# Side-chain replacements in a nanobody against a phytoene/squalene synthase family protein

The site on this Flavobacteriales phytoene/squalene synthase family protein is largely helical, with aliphatic and aromatic side chains lying beside several aspartates. A binder has to cover the oily surface without stranding those charges away from water or a polar partner. All structures here come from a model, and the effects on binding are predictions from scoring those structures, not measurements.

Target sequence: MKEIFDIVSYRSSEITTKLYSTSFSLGIKALDRELHKPIYAIYGFVRLADEIVDTFHNFDKETLLSKFKHDTHESIKDKISLNPILNSFQDVVNSYNIDLDLVDTF

Starting nanobody: QVQLQESGGGLVQAGGSLRLSCTASGRTRGIPLMGWFRQAPGKEREFVATVLVYIGNTDYADSVKGRFTISRDNAKNTVYLQMNSLKPEDTAVYYCAASRDPGTNEAELFDYWGQGTQVTVSS

Predicted complex (target, then binder):
């Protein structure tokens, strides 16, 4: 059921955010509760993109980043991704009408 | 490293308007919060306005609500502060700031700062 997959996607982004940044996660708690899930979804996406750029030195980073960008645009268009991080991200992008230029600037 | 560059400051008569701009460059991906602070001579730096960059949610100091509007242009990586109905007490150096912490308006929790731009409101 897609509703359960969406829950898994948002929890995956939250876990990603918390593992990479304790201070960011504490800052989120000061925000209105309605903003928590969207911010986690955005930051989980950004963190994954930064891992490709900053961490995966023994891999073809340029190819990985190109695939990541392509998959991101497809997920927004299709309103789904089998990648949980991209799935919660596309849901937020589409729900808040986030500018695609923001996606392309990384 | 993130670099913030302000523009738009100047001299204006009371009741007038100015628009400040702040362009971010460098490693700006993942910065959730940008905003403006100001510092009048002899006073501590005070919060003016913030925006959650990706979502657009804003917050304002009580002293500027209804007169100032913060906005963003994500394509240009730029945040604006539209200042209307300016008063002499708005005279200050205005600083653009950015934080990797999304939930604050406390100056000490902002990681990156611009050089500041002078706004002077004459009576």
């Amino acid at each position: 059921m897609k509703e359960i997959f969406d829950i898994v996607s948002y929890r995956s982004s939250e876990i990603t955010t918390k593992l990479y940044s304790t201070s960011f996660s504490l800052g989120i708690k000061a925000l209105d509760r309605e903003l928590h899930k969207p911010i986690y979804a955005i930051y989980g996406f950004v963190r994954l993109a930064d891992e490709i750029v900053d961490t995966f030195h023994n891999f073809d980073k340029e190819t990985l980043l190109s695939k990541f960008k392509h998959d991101t645009h497809e997920s927004i268009k299709d309103k789904i991704s089998l990648n949980p991080i991209l799935n919660s991200f596309q849901d937020v992008v589409n729900s808040y009408n986030i500018d695609l230029d923001l996606v392309d600037t990384f | 490293q993130v670099q913030l560059q302000e523009s738009g400051g100047g001299l204006v008569q009371a009741g007038g308007s100015l628009r400040l701009s702040c362009t971010a460059s460098g490693r700006t991906r993942g910065i959730p919060l940008m905003g403006w602070f100001r510092q009048a001579p002899g006073k501590e730096r005070e919060f003016v306005a913030t925006v959650l960059v990706y979502i657009g949610n804003t917050d304002y100091a009580d002293s500027v609500k209804g007169r100032f509007t913060i906005s963003r242009d994500n394509a240009k990586n730029t945040v604006y502060l539209q200042m209307n109905s300016l008063k002499p007490e708005d005279t200050a150096v205005y600083y653009c700031a950015a934080s990797r912490d999304p939930g604050t308006n406390e100056a000490e929790l902002f990681d990156y700062w611009g050089q500041g731009t002078q706004v002077t409101v004459s009576s």

Numbering is sequential along each chain and follows no antibody scheme. At the start, the binder's CDR1 loop pairs Arg27 with target Asp50 and Asp54, and Arg29 with target Asp50, while CDR2 and CDR3 rest on mostly hydrophobic residues. Every replacement is in the binder, and each mutant is made from and compared with the best design so far.

1. Val53Ile in CDR2 leaves predicted affinity about the same. Valine has no steady target contact, whereas the longer isoleucine reaches target Leu102. That added contact brings no clear gain, and valine stays.

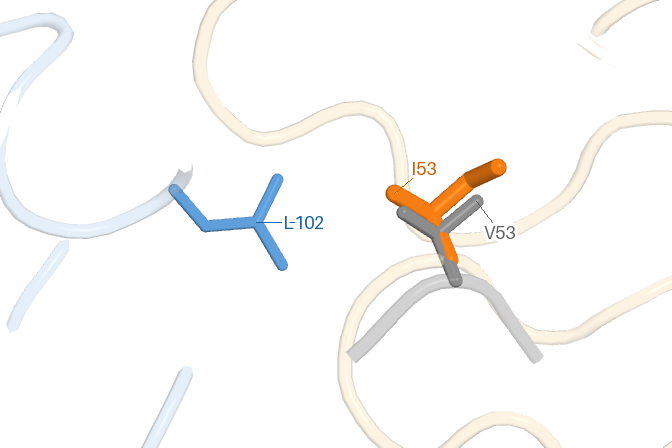
Val53Ile beside target Leu102, with the old side chain gray, the new one orange and the target blue, as in all close-ups. Each close-up shows one of several predicted models, with close polar atoms joined by dashes; the description keeps to bonds found in a majority of the models.

2. Asp101Gln in CDR3 is superior by the score and is carried forward. Aspartate only grazes target Ser23 and Gly27, and glutamine grazes these and target Phe24. Such faint contacts explain little, though removing a charge beside a nonpolar surface may help.

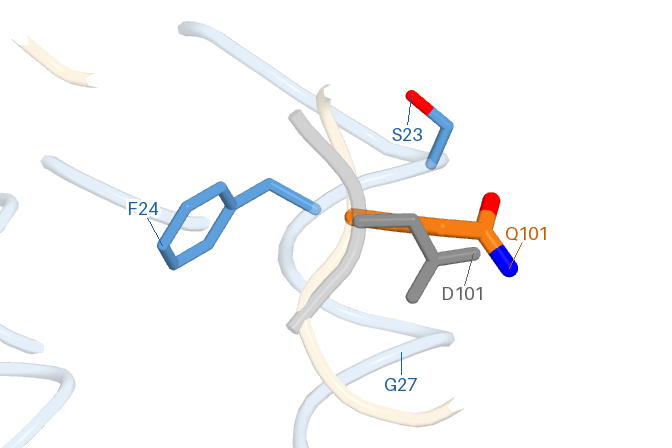
Asp101Gln with target Ser23, Phe24 and Gly27.

3. Pro102Leu in CDR3 is predicted to be harmless, but no better. Proline lies against target Phe24, Gly27, Ile28 and Leu31, of which leucine keeps Phe24 and Gly27. Elsewhere, binder Pro32 meets target Tyr43 and framework Asn74 hydrogen-bonds to target Asp99, perhaps offsetting the loss. Proline is retained.

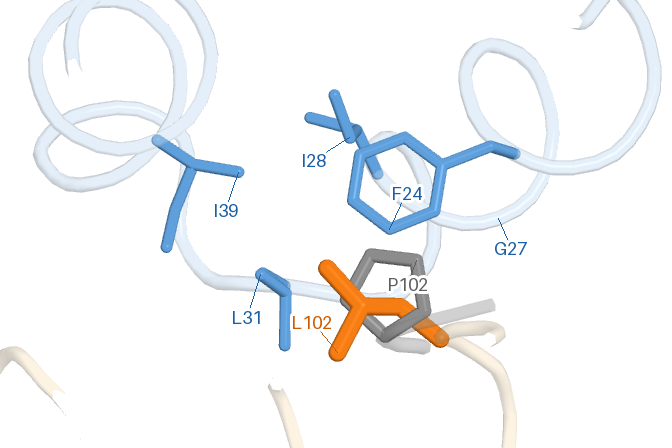
Pro102Leu with target Phe24, Gly27, Ile28, Leu31 and Ile39.

4. With Gly103Pro in CDR3, predicted affinity is far lower. Glycine makes a backbone-to-backbone hydrogen bond with target Gly27, while the mutant cannot be placed reliably on the target. Proline lacks an amide hydrogen and restricts the backbone, either of which could disrupt this close approach.

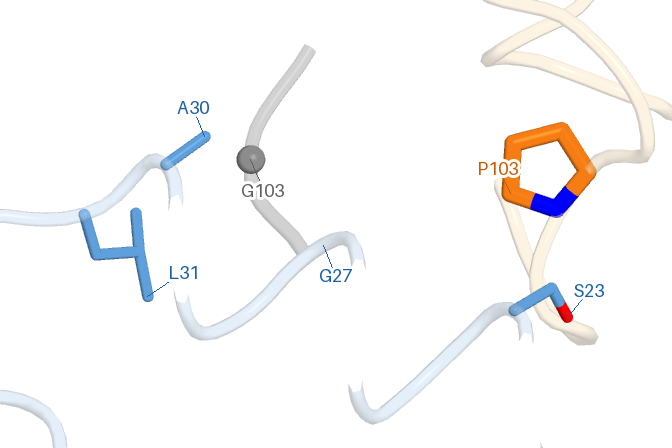
Gly103Pro laid onto the earlier design's pose, near target Ser23, Gly27, Ala30 and Leu31.

5. Tyr54Phe in CDR2 together with Gly103Leu is far inferior by the score. Beforehand, the tyrosine rests on target Ile42 and Leu102 and the glycine bonds to target Gly27; afterwards, no dependable binding mode emerges. A need for glycine would fit both this mutant and the preceding one, but the lost tyrosine hydroxyl may also matter.

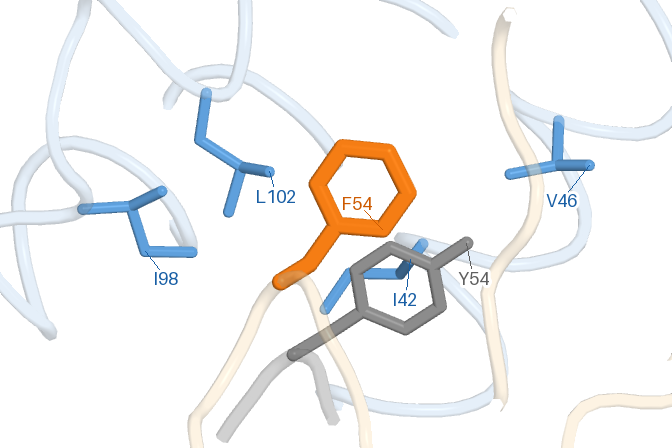
Tyr54Phe with target Ile42, Val46, Ile98 and Leu102.

6. Leu52Glu in CDR2 plus Pro102Asp is predicted to be very harmful. Both original residues touch target Leu31, with proline also covering target Phe24, Gly27 and Ile28. The mutant's placement is uncertain, plausibly because carboxylates would have to shed water against a nonpolar patch.

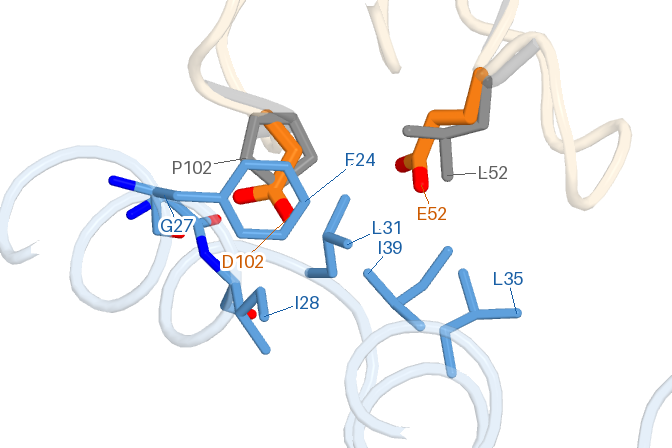
Leu52Glu and Pro102Asp laid onto the earlier design's pose, near target Phe24, Ile28, Leu31 and Ile39.

7. Arg100Glu in CDR3 makes no appreciable difference to the score. Either side chain merely brushes target Phe24, which suggests that the position is too peripheral for a charge reversal to matter. Arginine stays.

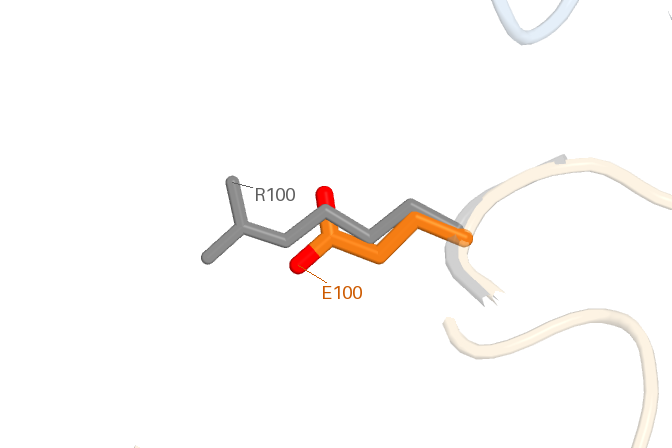
Arg100Glu, with no target residue close enough to be drawn.

8. Combining Leu52Val with Arg100His leaves predicted affinity essentially unchanged. Valine keeps leucine's contact with target Leu31 and adds target Ile39, while histidine, like arginine, only skims target Phe24. Binder Pro32 gains target Tyr43, but binder Ile55 loses target Ile42. These shifts may cancel, and neither replacement is kept.

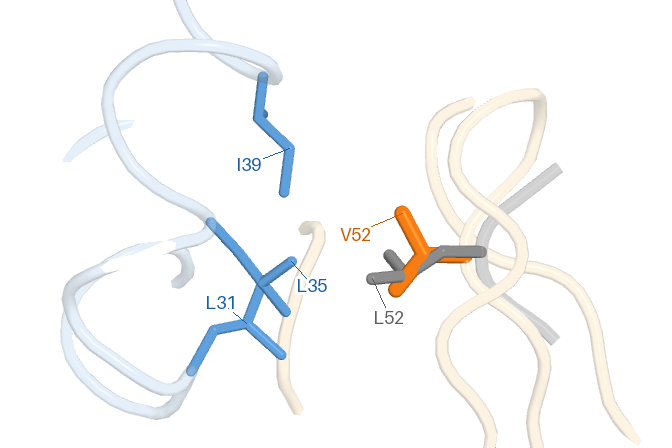
Leu52Val with target Leu31, Leu35 and Ile39.

9. Leu52Phe is inferior by the score. The ring retains target Leu31 and adds target Ile39, just as valine does, so the contacts alone do not explain the decline. A large, rigid ring may fit this space less well than an aliphatic group.

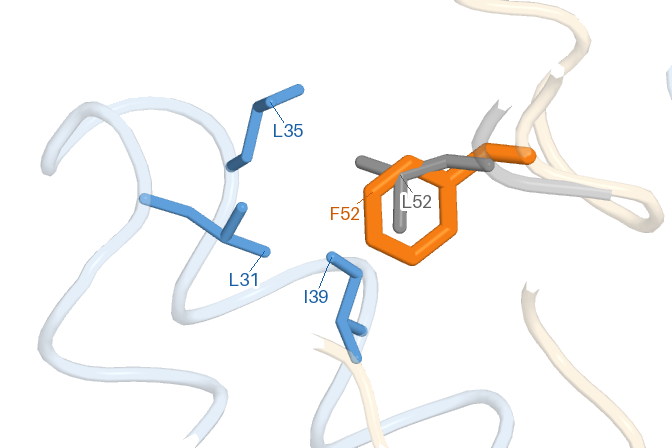
Leu52Phe with target Leu31, Leu35 and Ile39.

10. Ile55Trp in CDR2 lowers predicted affinity. Isoleucine sits on target Ile39 and Ile42, and tryptophan extends to target Leu35 and Pro38 as well. Binder Asn74 gains a hydrogen bond to target Asp99, but binder Asn57 loses target Leu35. The indole may win its extra coverage by crowding a neighbour.

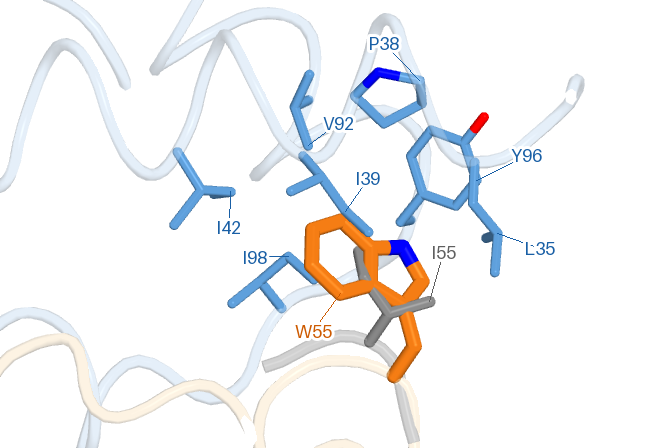
Ile55Trp among target Leu35, Pro38, Ile39, Ile42 and Tyr96.

11. Arg29Phe in CDR1 raises predicted affinity and joins the best design so far. Arginine forms a salt bridge with target Asp50 and leans on target Phe106. Phenylalanine gives up the bridge and nestles among target Phe45, Val46, Ala49, Thr105 and Phe106. In addition, the backbone of binder Gly30 hydrogen-bonds to target Tyr43, binder Pro32 meets that same tyrosine, and binder Val53 reaches target Leu102. Hydrophobic burial and these neighbouring gains apparently outweigh the ion pair.

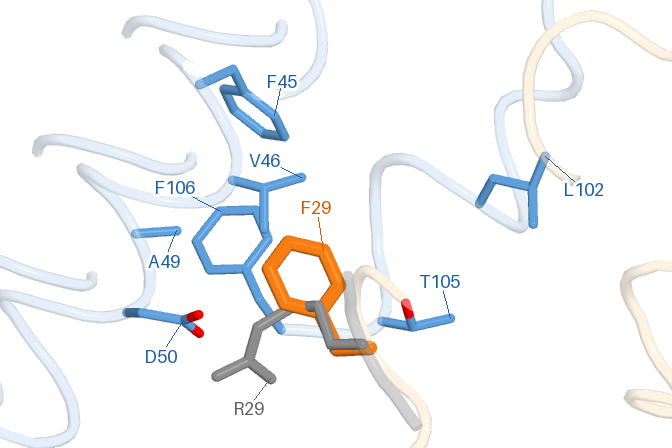
Arg29Phe with target Phe45, Val46, Ala49, Asp50, Thr105 and Phe106.

12. Leu52Phe, now alongside binder Phe29, is predicted to be very harmful. The side chain trades target Leu31 for target Ile39. Binder Pro102 also loses target Leu31, and the bond from binder Gly30 to target Tyr43 disappears. Bulk here seems to unsettle the other loops.

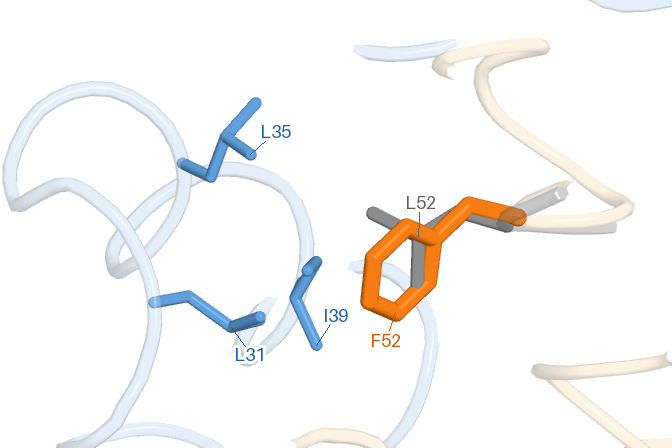
Leu52Phe in the Phe29 design, with target Leu31, Leu35 and Ile39.

13. Ile31Pro in CDR1 is far inferior by the score. Isoleucine only grazes target Tyr43 and proline has no steady contact, yet the binder shifts. Its Tyr54 reaches target Val46, its Arg100 pairs with target Asp50, and its Gln101 bonds to target Ser21. However, its Phe29 loses target Val46 and Thr105, and its Gly30 loses the bond to target Tyr43. Proline probably distorts the loop that positions them.

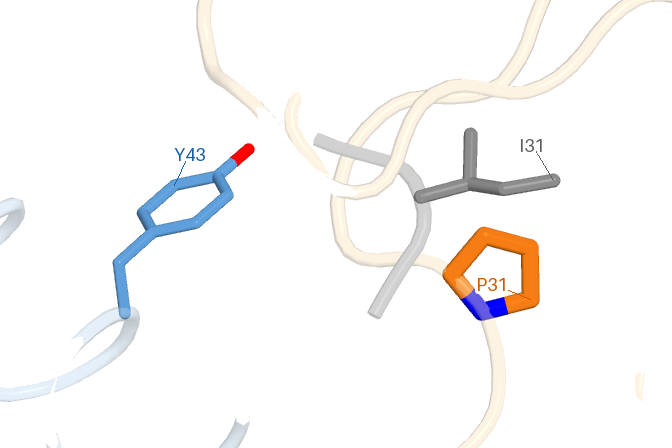
Ile31Pro beside target Tyr43.

14. Asn57Val in CDR2 is predicted to be harmless. Both side chains lie against target Leu35, and making this contact more hydrophobic offers no evident advantage. Asparagine stays.

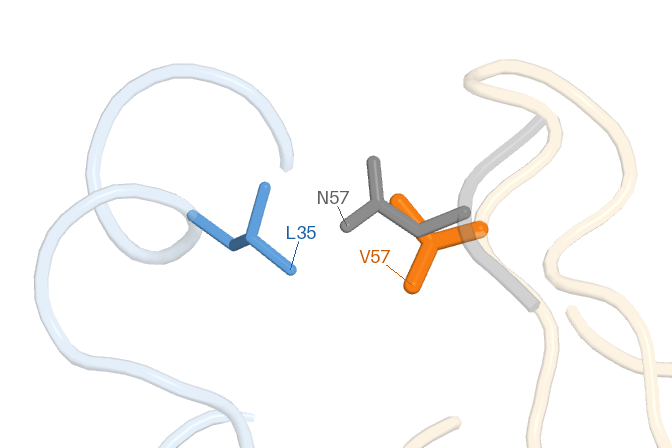
Asn57Val beside target Leu35.

15. After Pro32Ile in CDR1, predicted affinity is about level. Isoleucine keeps target Tyr43 but loses target Phe24. Binder Leu52 and Tyr54 gain target Ile39 and Val46 respectively, and binder Gln101 bonds to target Ser23. Against that, binder Gly30 loses its bond to target Tyr43 and binder Pro102 leaves target Leu31. The exchange appears even, and proline remains.

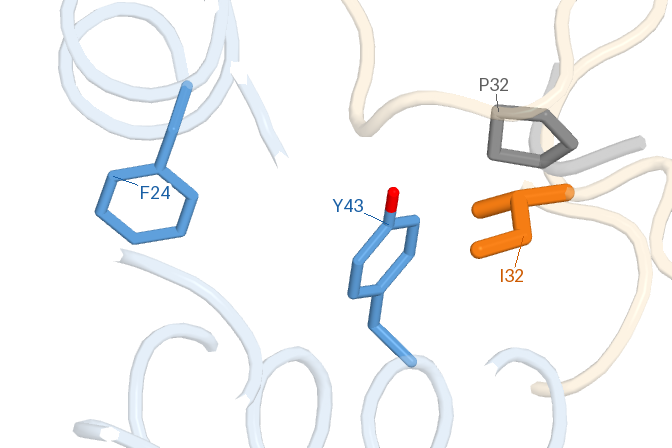
Pro32Ile with target Phe24 and Tyr43.

16. Val53Ile with Pro102Leu is superior by the score, and both are carried forward. Isoleucine keeps valine's contact with target Leu102. The binder's new Leu102 holds target Phe24 and Gly27 while releasing Ile28 and Leu31. Hydrogen bonds appear from binder Tyr54 to the backbone of target Leu102, and from binder Gln101 to target Ser23 and the backbone of target Phe24, suggesting that the loops settle better. Each replacement is neutral alone in an earlier design lacking Phe29, so the gain could reflect their pairing, the changed background or both.

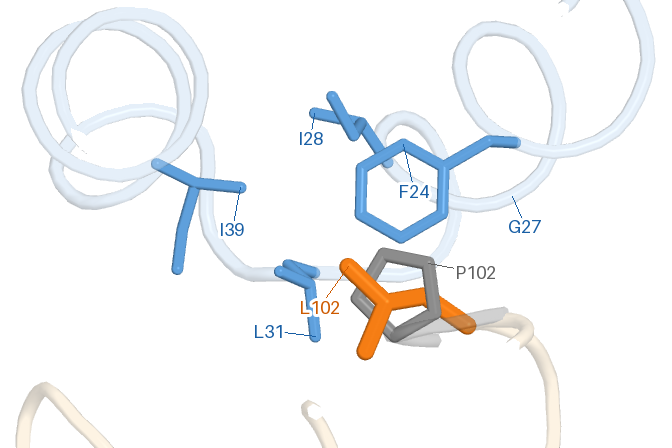
Pro102Leu in the double mutant, with target Phe24, Gly27, Ile28, Leu31 and Ile39.

17. Gly30Gln in CDR1 with Arg100Gln gives much lower predicted affinity. Binder Gln30 touches and hydrogen-bonds to target Asp50, in place of glycine's backbone bond to target Tyr43. Binder Tyr54 also loses its bond to target Leu102. Since binder position 100 still only brushes target Phe24 and tolerates other replacements, losing glycine is the likelier cause, though it is not tested alone.

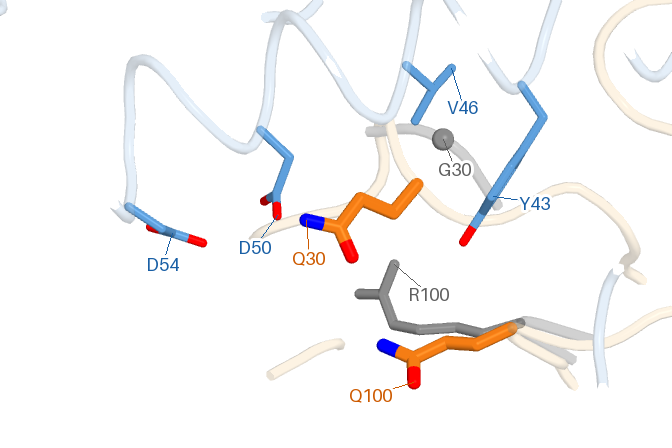
Gly30Gln and Arg100Gln with target Tyr43, Val46, Asp50 and Asp54.

18. Ile55Leu is predicted to be helpful and is kept. Isoleucine at this stage contacts target Ile42 and Tyr96, and leucine adds target Pro38 and Ile39. Tryptophan also broadens contact here yet scores worse, so the benefit probably comes from better shape without added bulk.

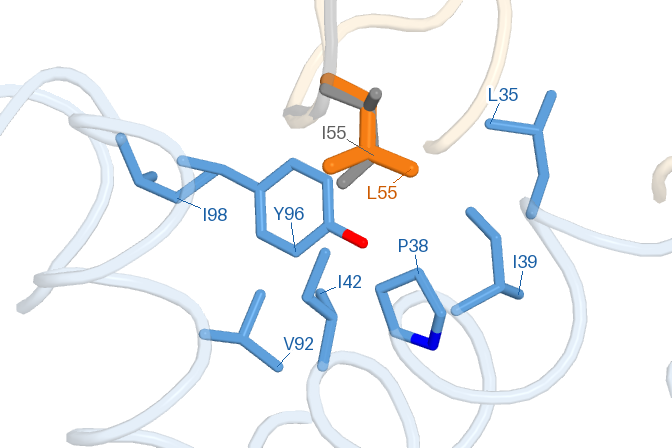
Ile55Leu among target Pro38, Ile39, Ile42 and Tyr96.

19. Pro32Glu with Tyr54Leu is far inferior by the score. Proline covers target Phe24 and Tyr43, while tyrosine lies against target Ile42, Tyr43 and Leu102 and bonds to that leucine's backbone. No trustworthy complex emerges for the mutant. A charge beside aromatic rings, the loss of tyrosine's ring and hydroxyl, or both could be responsible.

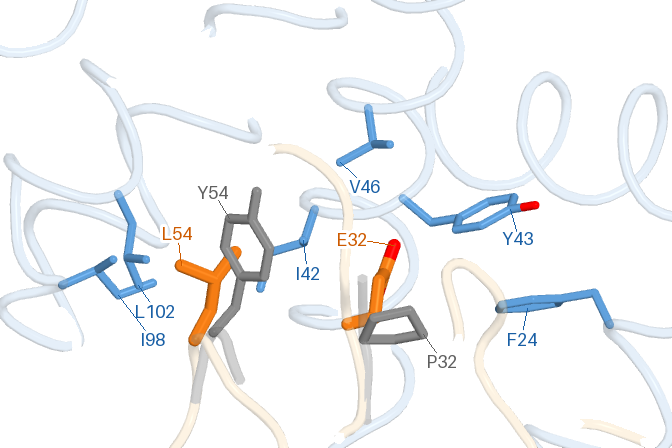
Pro32Glu and Tyr54Leu with target Phe24, Ile42, Tyr43 and Leu102.

The best design overall is mutant 18, which carries Arg29Phe, Val53Ile, Ile55Leu, Asp101Gln and Pro102Leu. Its predicted affinity is far higher than that of the start, and its interface is modelled with confidence.

Final nanobody: QVQLQESGGGLVQAGGSLRLSCTASGRTFGIPLMGWFRQAPGKEREFVATVLIYLGNTDYADSVKGRFTISRDNAKNTVYLQMNSLKPEDTAVYYCAASRQLGTNEAELFDYWGQGTQVTVSS

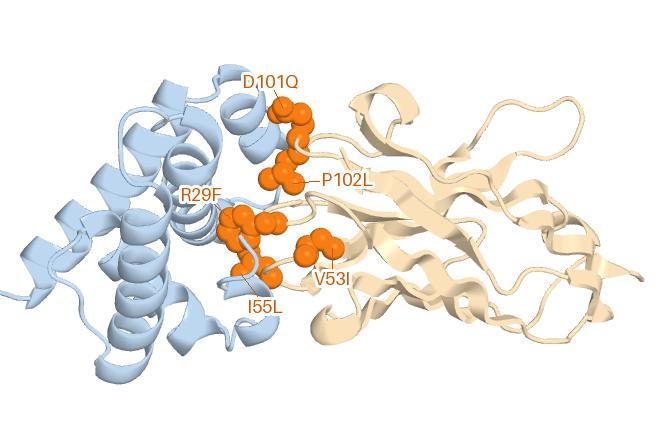
The whole final complex, with the target pale blue, the binder pale orange and the side chains that differ from the start as orange spheres.

Against this target, the predictions favor closely fitted hydrophobic side chains supported by hydrogen bonds. In CDR1, they favor Phe29 in the patch around target Phe45, Val46 and Phe106, Gly30 bonding to target Tyr43, and nonpolar proline or isoleucine at position 32. Binder Arg27, which is never varied, keeps a salt bridge with target Asp54.

In CDR2, the preference is for medium-sized aliphatic residues at positions 52, 53 and 55, around a Tyr54 that supplies both packing and a hydrogen bond. In CDR3, it is for neutral, polar Gln101, nonpolar Leu102 and Gly103 along the target helix bearing Phe24 and Gly27. Binder positions 57 and 100 appear permissive.

The predictions disfavor aromatic bulk at binder positions 52 and 55, and proline at 31 or 103. On the weaker evidence of paired replacements, they also disfavor carboxylates facing the hydrophobic surface and larger residues in place of binder Gly30 or Gly103.